Side-chain variants of a minibinder against kiwifruit non-specific lipid-transfer protein 2

The starting design was a 90-residue minibinder that laid its first and third helices against a largely helical face of non-specific lipid-transfer protein 2 from Actinidia deliciosa.

Target sequence: TVSCGQVDTALTPCLTYLTKGGTPSTQCCSGVRSLKSMTGTKVPDRQAACNCLKQAAARYQGIKDAAAALSQKCGVQLSVPISRSTDCSKIS

Starting binder: SRDALIRAFMATIFEAVGLVNAKAKESPKVRRIKRRLRELIAAGKAAIAEAEAAEAQSGGFTEEKKMKLNSLKFNKAFSEDLLRQLDALN

Folding the sequences together gives this model.
Amino acid sequence: TVSCGQVDTALTPCLTYLTKGGTPSTQCCSGVRSLKSMTGTKVPDRQAACNCLKQAAARYQGIKDAAAALSQKCGVQLSVPISRSTDCSKIS
Amino acid sequence: SRDALIRAFMATIFEAVGLVNAKAKESPKVRRIKRRLRELIAAGKAAIAEAEAAEAQSGGFTEEKKMKLNSLKFNKAFSEDLLRQLDALN
């Protein structure tokens, strides 16, 4: 199953973007694609990733707009949002 | 574990960024964050050395291990720069 270490590992190249804004790097967008892959096949993996992304979003208080725009800027559609408020029990 | 170290790095980095952006002067909170950054940098150095030694013995890394190693290296470098910035504010 997906672990929060895997989620944080994938998001590591996005640190500059998440902390300073601007344009996500190629490496950052590769990490977002890895996140999509982790969540693409099984409900338990999506729910696990959802919980991890909630924890990450809580740490990133001032970046919710940057995080929300990340998938759009990378051209990647994520089925699991990066948000503190998501009800992960309802992800299907 | 490497997962726990990566998670600790990222959490501490965001706290440190907040202090740098606020141009925070020395305080108990700043000293605690600088101490934590030093601890994480040392743990990261050790974890990187361990992973590279293990690779040398086994003849390579899985893709998952490569990603974690690169994450540790990125987090360590980012933390070192933040520590320098915090030191310069004082």
């Amino acid at each position: 199953t997906v672990s929060c270490g895997q989620v944080d590992t994938a998001l590591t190249p996005c640190l500059t973007y998440l902390t300073k804004g601007g344009t996500p790097s190629t490496q950052c967008c590769s990490g977002v694609r890895s996140l999509k892959s982790m969540t693409g096949t099984k409900v338990p993996d999506r729910q696990a990733a959802c919980n991890c992304l909630k924890q990450a979003a809580a740490r990133y208080q001032g970046i919710k707009d940057a995080a929300a725009a990340l998938s759009q800027k990378c051209g990647v559609q994520l089925s699991v949002p990066i948000s503190r408020s998501t009800d992960c029990s309802k992800i299907s | 574990s490497r997962d726990a170290l990566i998670r600790a790095f990222m959490a501490t980095i965001f706290e440190a960024v907040g202090l740098v952006n606020a141009k925070a002067k020395e305080s108990p909170k700043v000293r605690r964050i600088k101490r934590r950054l030093r601890e994480l940098i040392a743990a990261g150095k050790a974890a990187i050395a361990e992973a590279e030694a293990a690779e040398a013995q086994s003849g390579g890394f899985t893709e998952e291990k490569k990603m974690k190693l690169n994450s540790l290296k990125f987090n360590k470098a980012f933390s070192e720069d933040l520590l320098r910035q915090l030191d310069a504010l004082n």

Along the binder's first helix, I6 and R7 met target D8, while M10, I13, F14 and V17 covered a mostly nonpolar patch around target L15 and T19. From the third helix, M67, S71, F74 and F78 followed the target from T9 to T16. All structures and outcomes described here were computed, not measured. Below, residues belong to the binder unless assigned to the target.

1. The first design swapped A to W at position 11 and S to Y at position 71, and predicted affinity was far lower than for the start. A11 had only grazed target R59, whereas S71 had rested against target T9 and hydrogen-bonded to target T12. No reliable binding arrangement emerged, so crowding by the two large rings could only be suspected.

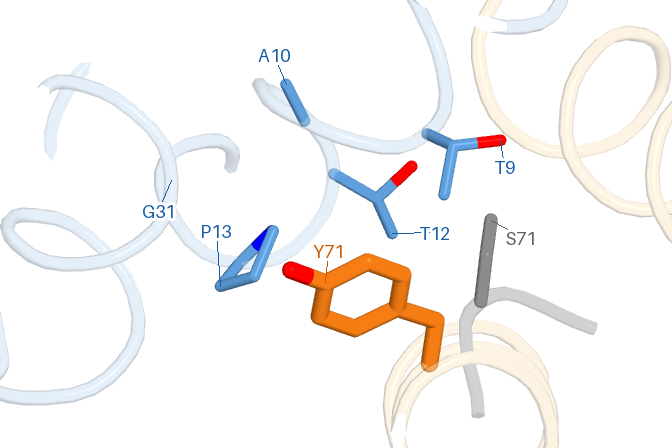
The S to Y swap at position 71 near target T9, T12 and P13, with the old side chain gray, the new one orange and target residues blue. Each close-up shows one of several predicted models, with close polar atoms joined by dashes; some don't hold up in repeat predictions, and the text doesn't count them.

2. Swapping M to W at position 10 left predicted affinity about the same. The tryptophan kept methionine's contacts with target D8, L11, T12 and L15 and also reached target A56, while F14 lost target L18. The site apparently accepted a larger hydrophobic group without profiting from it, and the start remained the current lead.

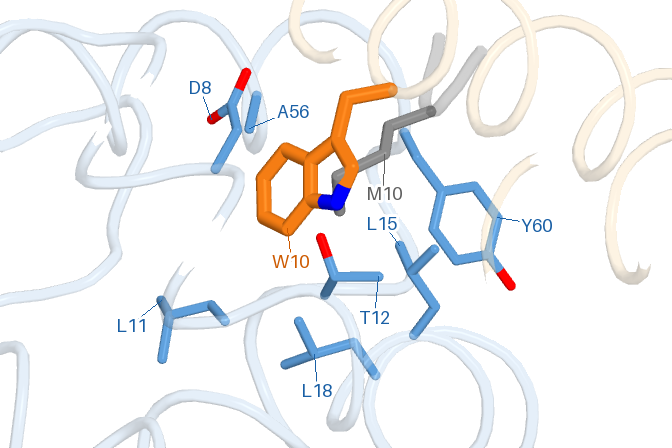
The M to W swap at position 10, with target D8, L11, T12, L15 and A56.

3. Made alone, S to Y at position 71 was computed to be strongly unfavorable. Tyrosine still touched target T9 and T12 and added target P13, but the hydrogen bond to target T12 disappeared, and F74 lost target T12 and P13. The ring probably took up too much room where the helices approached closely.

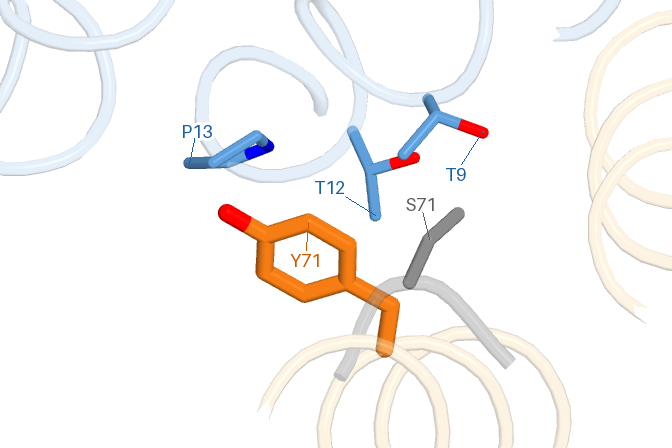
The S to Y swap at position 71, beside target T9, T12 and P13.

4. With R to S at position 7, E to Y at position 64 and S to A at position 71, the modelled interface improved slightly. S7 gave up arginine's contacts with target C4, G5 and Q55, but hydrogen-bonded to target D8 and removed a positive charge near target R59. Y64 settled against target Q6, which glutamate had only brushed, and A71 stayed on target T9 and T12 without serine's hydrogen bond. No swap could be credited alone, and all three entered the current lead.

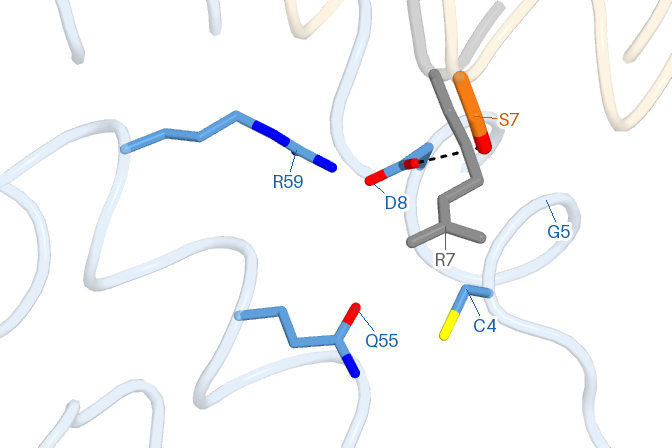
The R to S swap at position 7, with target C4, G5, D8, Q55 and R59.

5. The modelled interaction got weaker on swapping N to F at position 21. Phenylalanine lay against target I63, which asparagine had scarcely reached, and N75 gained a hydrogen bond to target T12. These added contacts did not explain the decline.

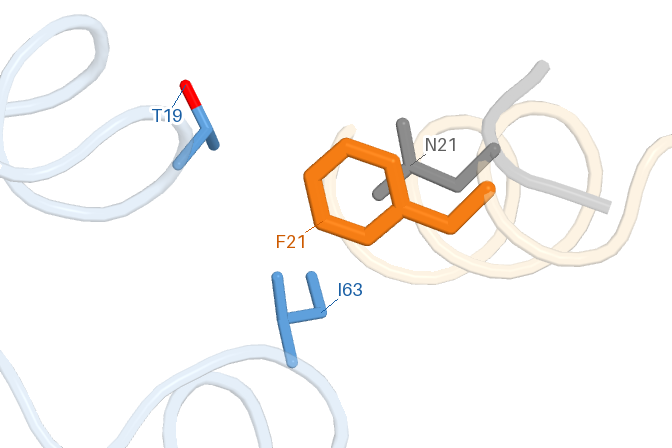
The N to F swap at position 21, near target T19 and I63.

6. F to M at position 14 was predicted to destabilize the complex. The ring had spanned target L15, L18, T19, R59, Y60 and I63, of which methionine kept only T19 and Y60. A slender, flexible chain seemed unable to fill this broad hydrophobic patch as the aromatic ring had.

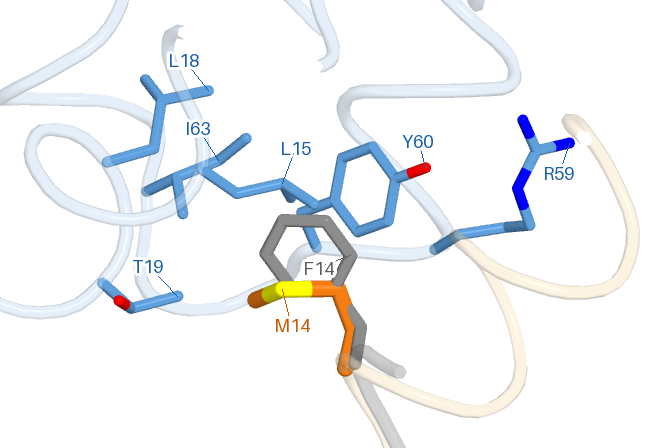
The F to M swap at position 14, among target L15, L18, T19, R59, Y60 and I63.

7. Pairing D to E at position 3 with Y to D at position 64 was computed to be roughly neutral. The longer E3 stayed on target G5 and added a hydrogen bond to target S3, while D64 hardly reached target Q6. A gain and a loss may have cancelled, or both may have mattered little. Neither swap was kept.

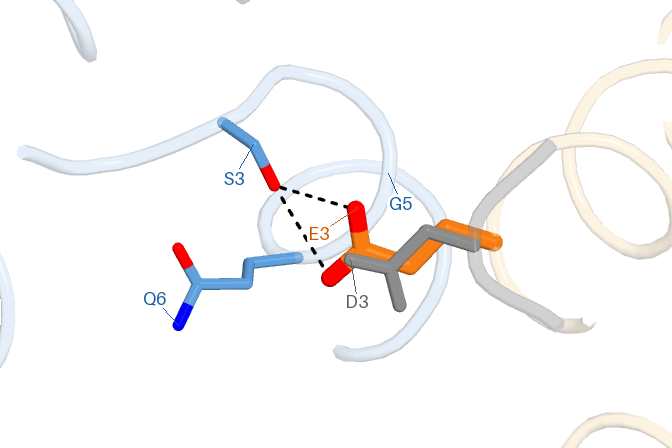
The D to E swap at position 3, with target S3, G5 and Q6.

8. This design combined Y to F at position 64, K to T at position 68 and L to I at position 69, and predicted affinity was slightly lower. Without the hydroxyl, F64 no longer held target Q6. Position 68 still only skimmed target T9, and position 69 had no lasting target contact either way. The change at position 64 was a plausible cause, though it was not isolated.

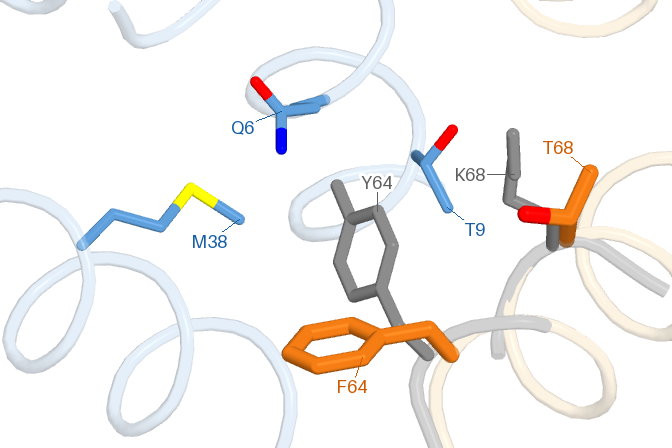
The Y to F swap at position 64 and K to T at position 68, with target Q6, T9 and M38.

9. Swapping S to R at position 7 and Y to E at position 64 made the modelled interaction slightly weaker. Arginine formed a salt bridge with target D8 and a hydrogen bond to target Q55, but again sat near the like charge of target R59, and E64 largely let go of target Q6. Since A71 was retained, the reverted pair appeared to have contributed to the gain in design 4.

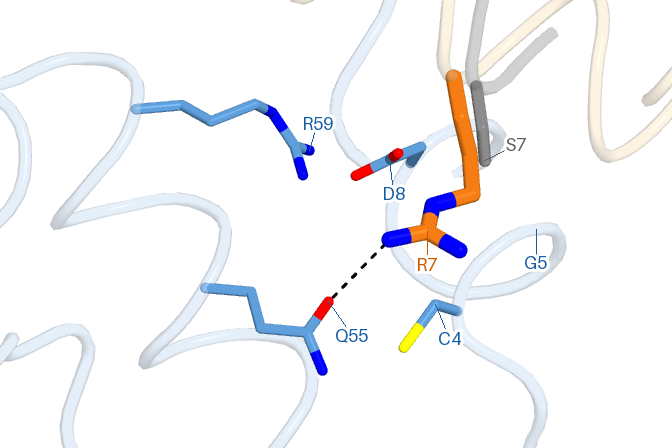
The S to R swap at position 7, with target C4, D8, Q55 and R59.

10. A to T at position 4 with S to T at position 7 gave higher predicted affinity, and this design became the current lead. Position 4 made no consistent target contact before or after, and T7 hydrogen-bonded to target D8 just as serine had. The contacts therefore left the gain unexplained, although threonine's extra methyl group may have helped orient the hydroxyl at position 7.

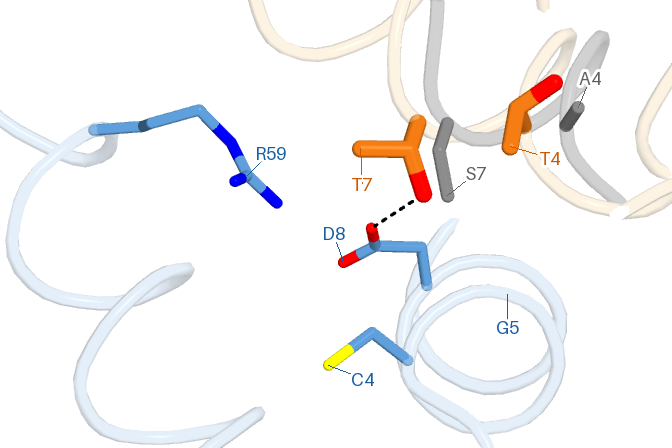
The S to T swap at position 7 and A to T at position 4, with target C4, G5, D8 and R59.

11. After I to L at position 6, the modelled interface deteriorated sharply. Isoleucine had nestled against target D8 and T9, whereas leucine merely grazed the latter. M10 also lost target D8 and T12, and I13 lost target L15. As the two isomers are equal in size, the branching of isoleucine probably mattered for seating the first helix.

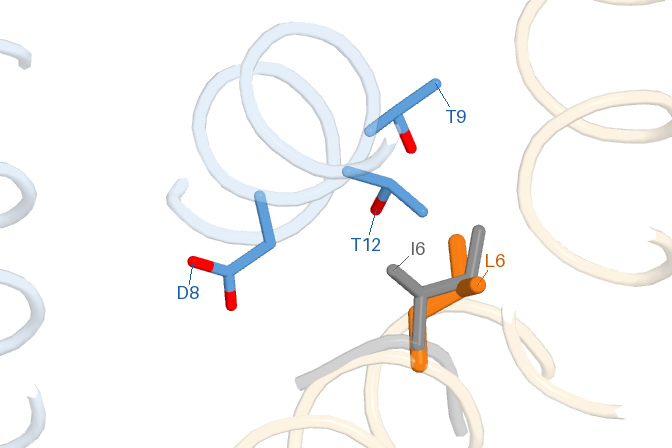
The I to L swap at position 6, beside target D8, T9 and T12.

12. D to E at position 3 with T to S at position 7 was computed to be unfavorable. E3 again hydrogen-bonded to target S3 and S7 kept the bond to target D8, but F14 lost target L18. Because E3 had been part of a neutral pair in design 7, suspicion fell on the missing threonine methyl, without proof.

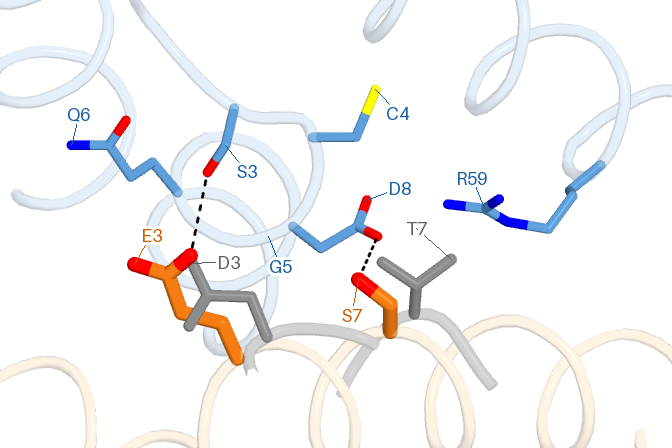
The T to S swap at position 7 and D to E at position 3, with target S3, G5 and D8.

13. Swapping M to K at position 10 was predicted to destabilize the complex severely. Methionine had sat among target D8, L11, T12 and L15, and with lysine the binder could not be placed with confidence. Burying a charge beside the leucines likely cost more than any attraction to target D8 could repay.

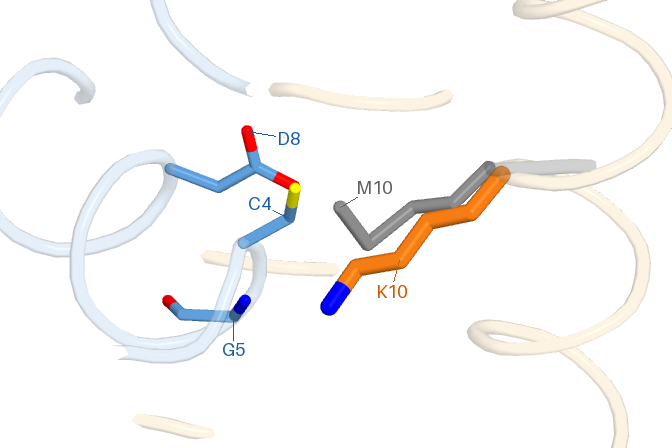
The M to K swap at position 10, with the old binder overlaid on the new pose and target C4, G5 and D8 drawn.

14. Predicted affinity was lower with T to R at position 7. In place of threonine's hydrogen bond, arginine made a salt bridge to target D8, touched target C4 and G5, and hydrogen-bonded to target Q55. Repulsion from target R59, or the cost of ordering a long side chain, may have outweighed these contacts.

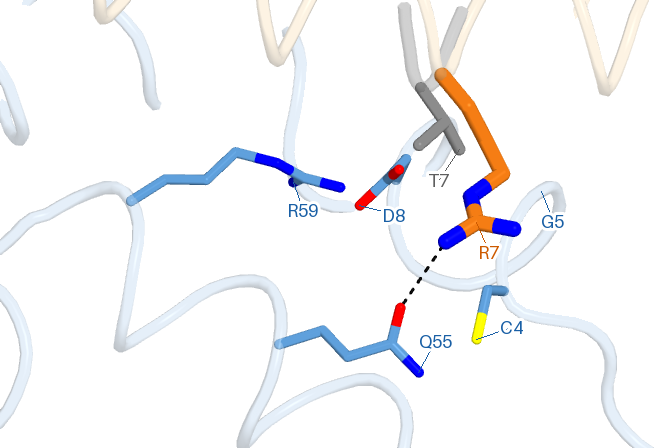
The T to R swap at position 7, with target C4, G5, D8, Q55 and R59.

15. Combining I to T at position 6, A to N at position 71 and F to M at position 78 made the modelled interaction far weaker. The old residues had together covered target D8, T9, T12 and L15, and the new design yielded no dependable placement. Polar groups at the snug positions 6 and 71 may have been responsible, but the three effects could not be separated.

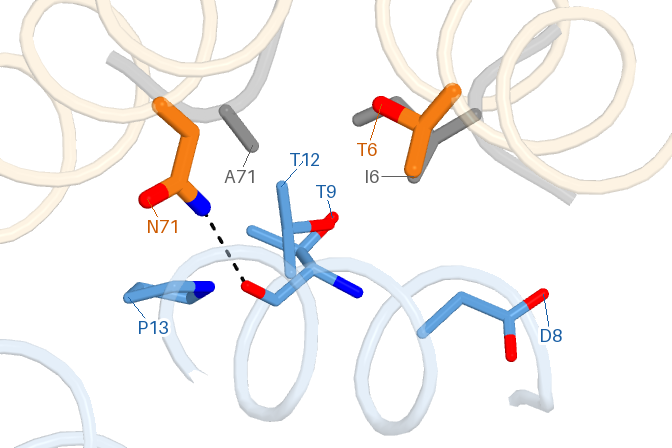
The A to N swap at position 71 and I to T at position 6, with target D8, T9, T12 and P13.

16. A to K at position 88 left the modelled interaction essentially unchanged. Neither residue engaged the target from this far end of the third helix, which probably explained why the charge was tolerated. The swap was not carried forward.

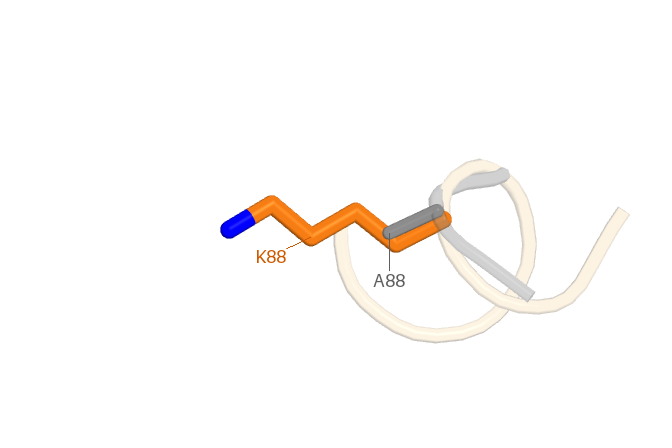
The A to K swap at position 88, with no target residue near enough to be drawn.

17. The modelled interface deteriorated with K to S at position 68 and F to V at position 78. Position 68 remained at the fringe of target T9, and V78 still touched target L15. Valine offers less surface than phenylalanine and suits helices less well, a possible explanation that this pairing could not confirm.

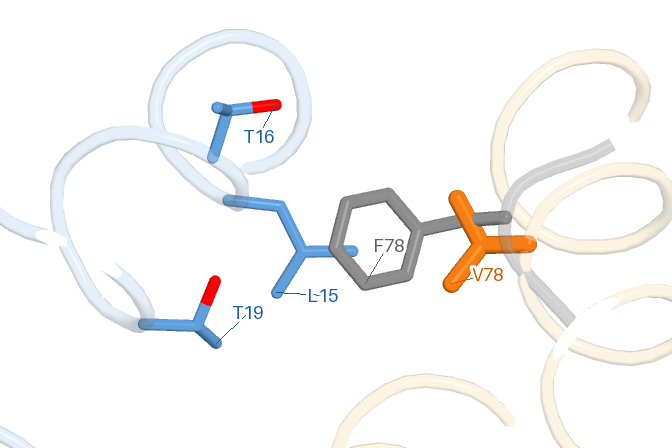
The F to V swap at position 78, near target L15, T16 and T19.

18. F to I at position 74 was predicted to stabilize the complex, and the swap joined the current lead. Phenylalanine had contacted target T12, P13 and L15, whereas isoleucine touched only the first of these, and F78 now reached target T16. The smaller side chain may have let the third helix settle more comfortably despite its own reduced contact.

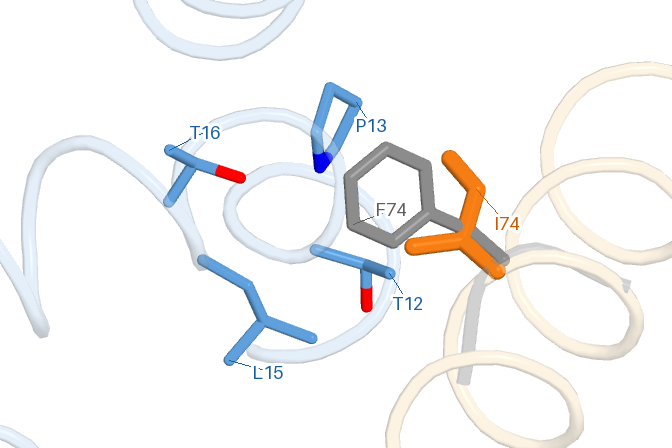
The F to I swap at position 74, with target T12, P13, L15 and T16.

19. Y to T at position 64 made little difference to predicted affinity and was not kept. Threonine lost the contact with target Q6, while elsewhere D3 hydrogen-bonded to target S3 and M10 met target L11. Either these shifts compensated or the tyrosine had contributed only modestly.

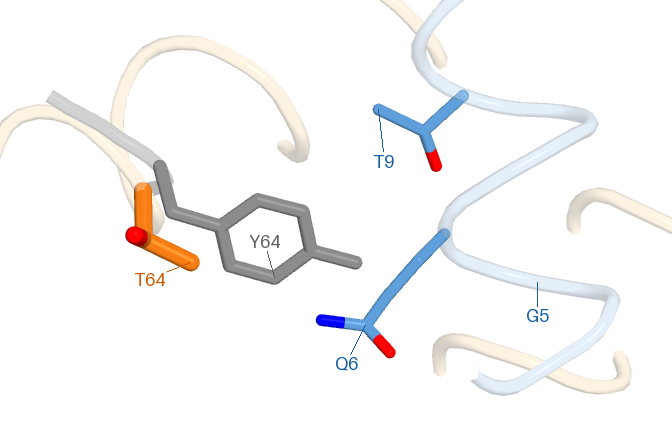
The Y to T swap at position 64, with target G5, Q6 and T9.

Design 18 was the best overall, with a confidently modelled interface and far higher predicted affinity than the start. It carried A to T at position 4, R to T at position 7, E to Y at position 64, S to A at position 71 and F to I at position 74.

Final binder: SRDTLITAFMATIFEAVGLVNAKAKESPKVRRIKRRLRELIAAGKAAIAEAEAAEAQSGGFTEYKKMKLNALKINKAFSEDLLRQLDALN

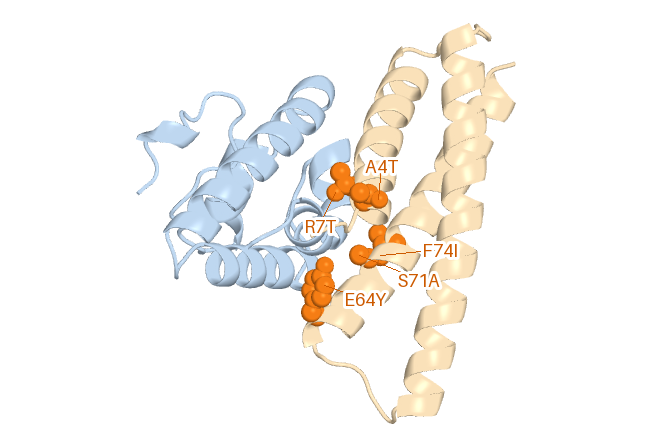
The whole final complex, with the target pale blue, the binder pale orange and side chains that differ from the start as orange spheres.

On the first helix, the predictions favored isoleucine at position 6 against target D8 and T9, a sizeable hydrophobic residue at position 10 beside target L15, and an aromatic ring at position 14 across the patch around target L18, Y60 and I63. At position 7 they preferred a small hydrogen-bonding partner for target D8, with threonine faring best. On the third helix they favored a small residue at position 71, isoleucine over phenylalanine at position 74 and, less certainly, phenylalanine at position 78, while positions 64 and 88 were more forgiving. They argued against leucine at position 6, positive charge at positions 7 and 10, and bulky rings at positions 21 and 71, even where such swaps added contacts.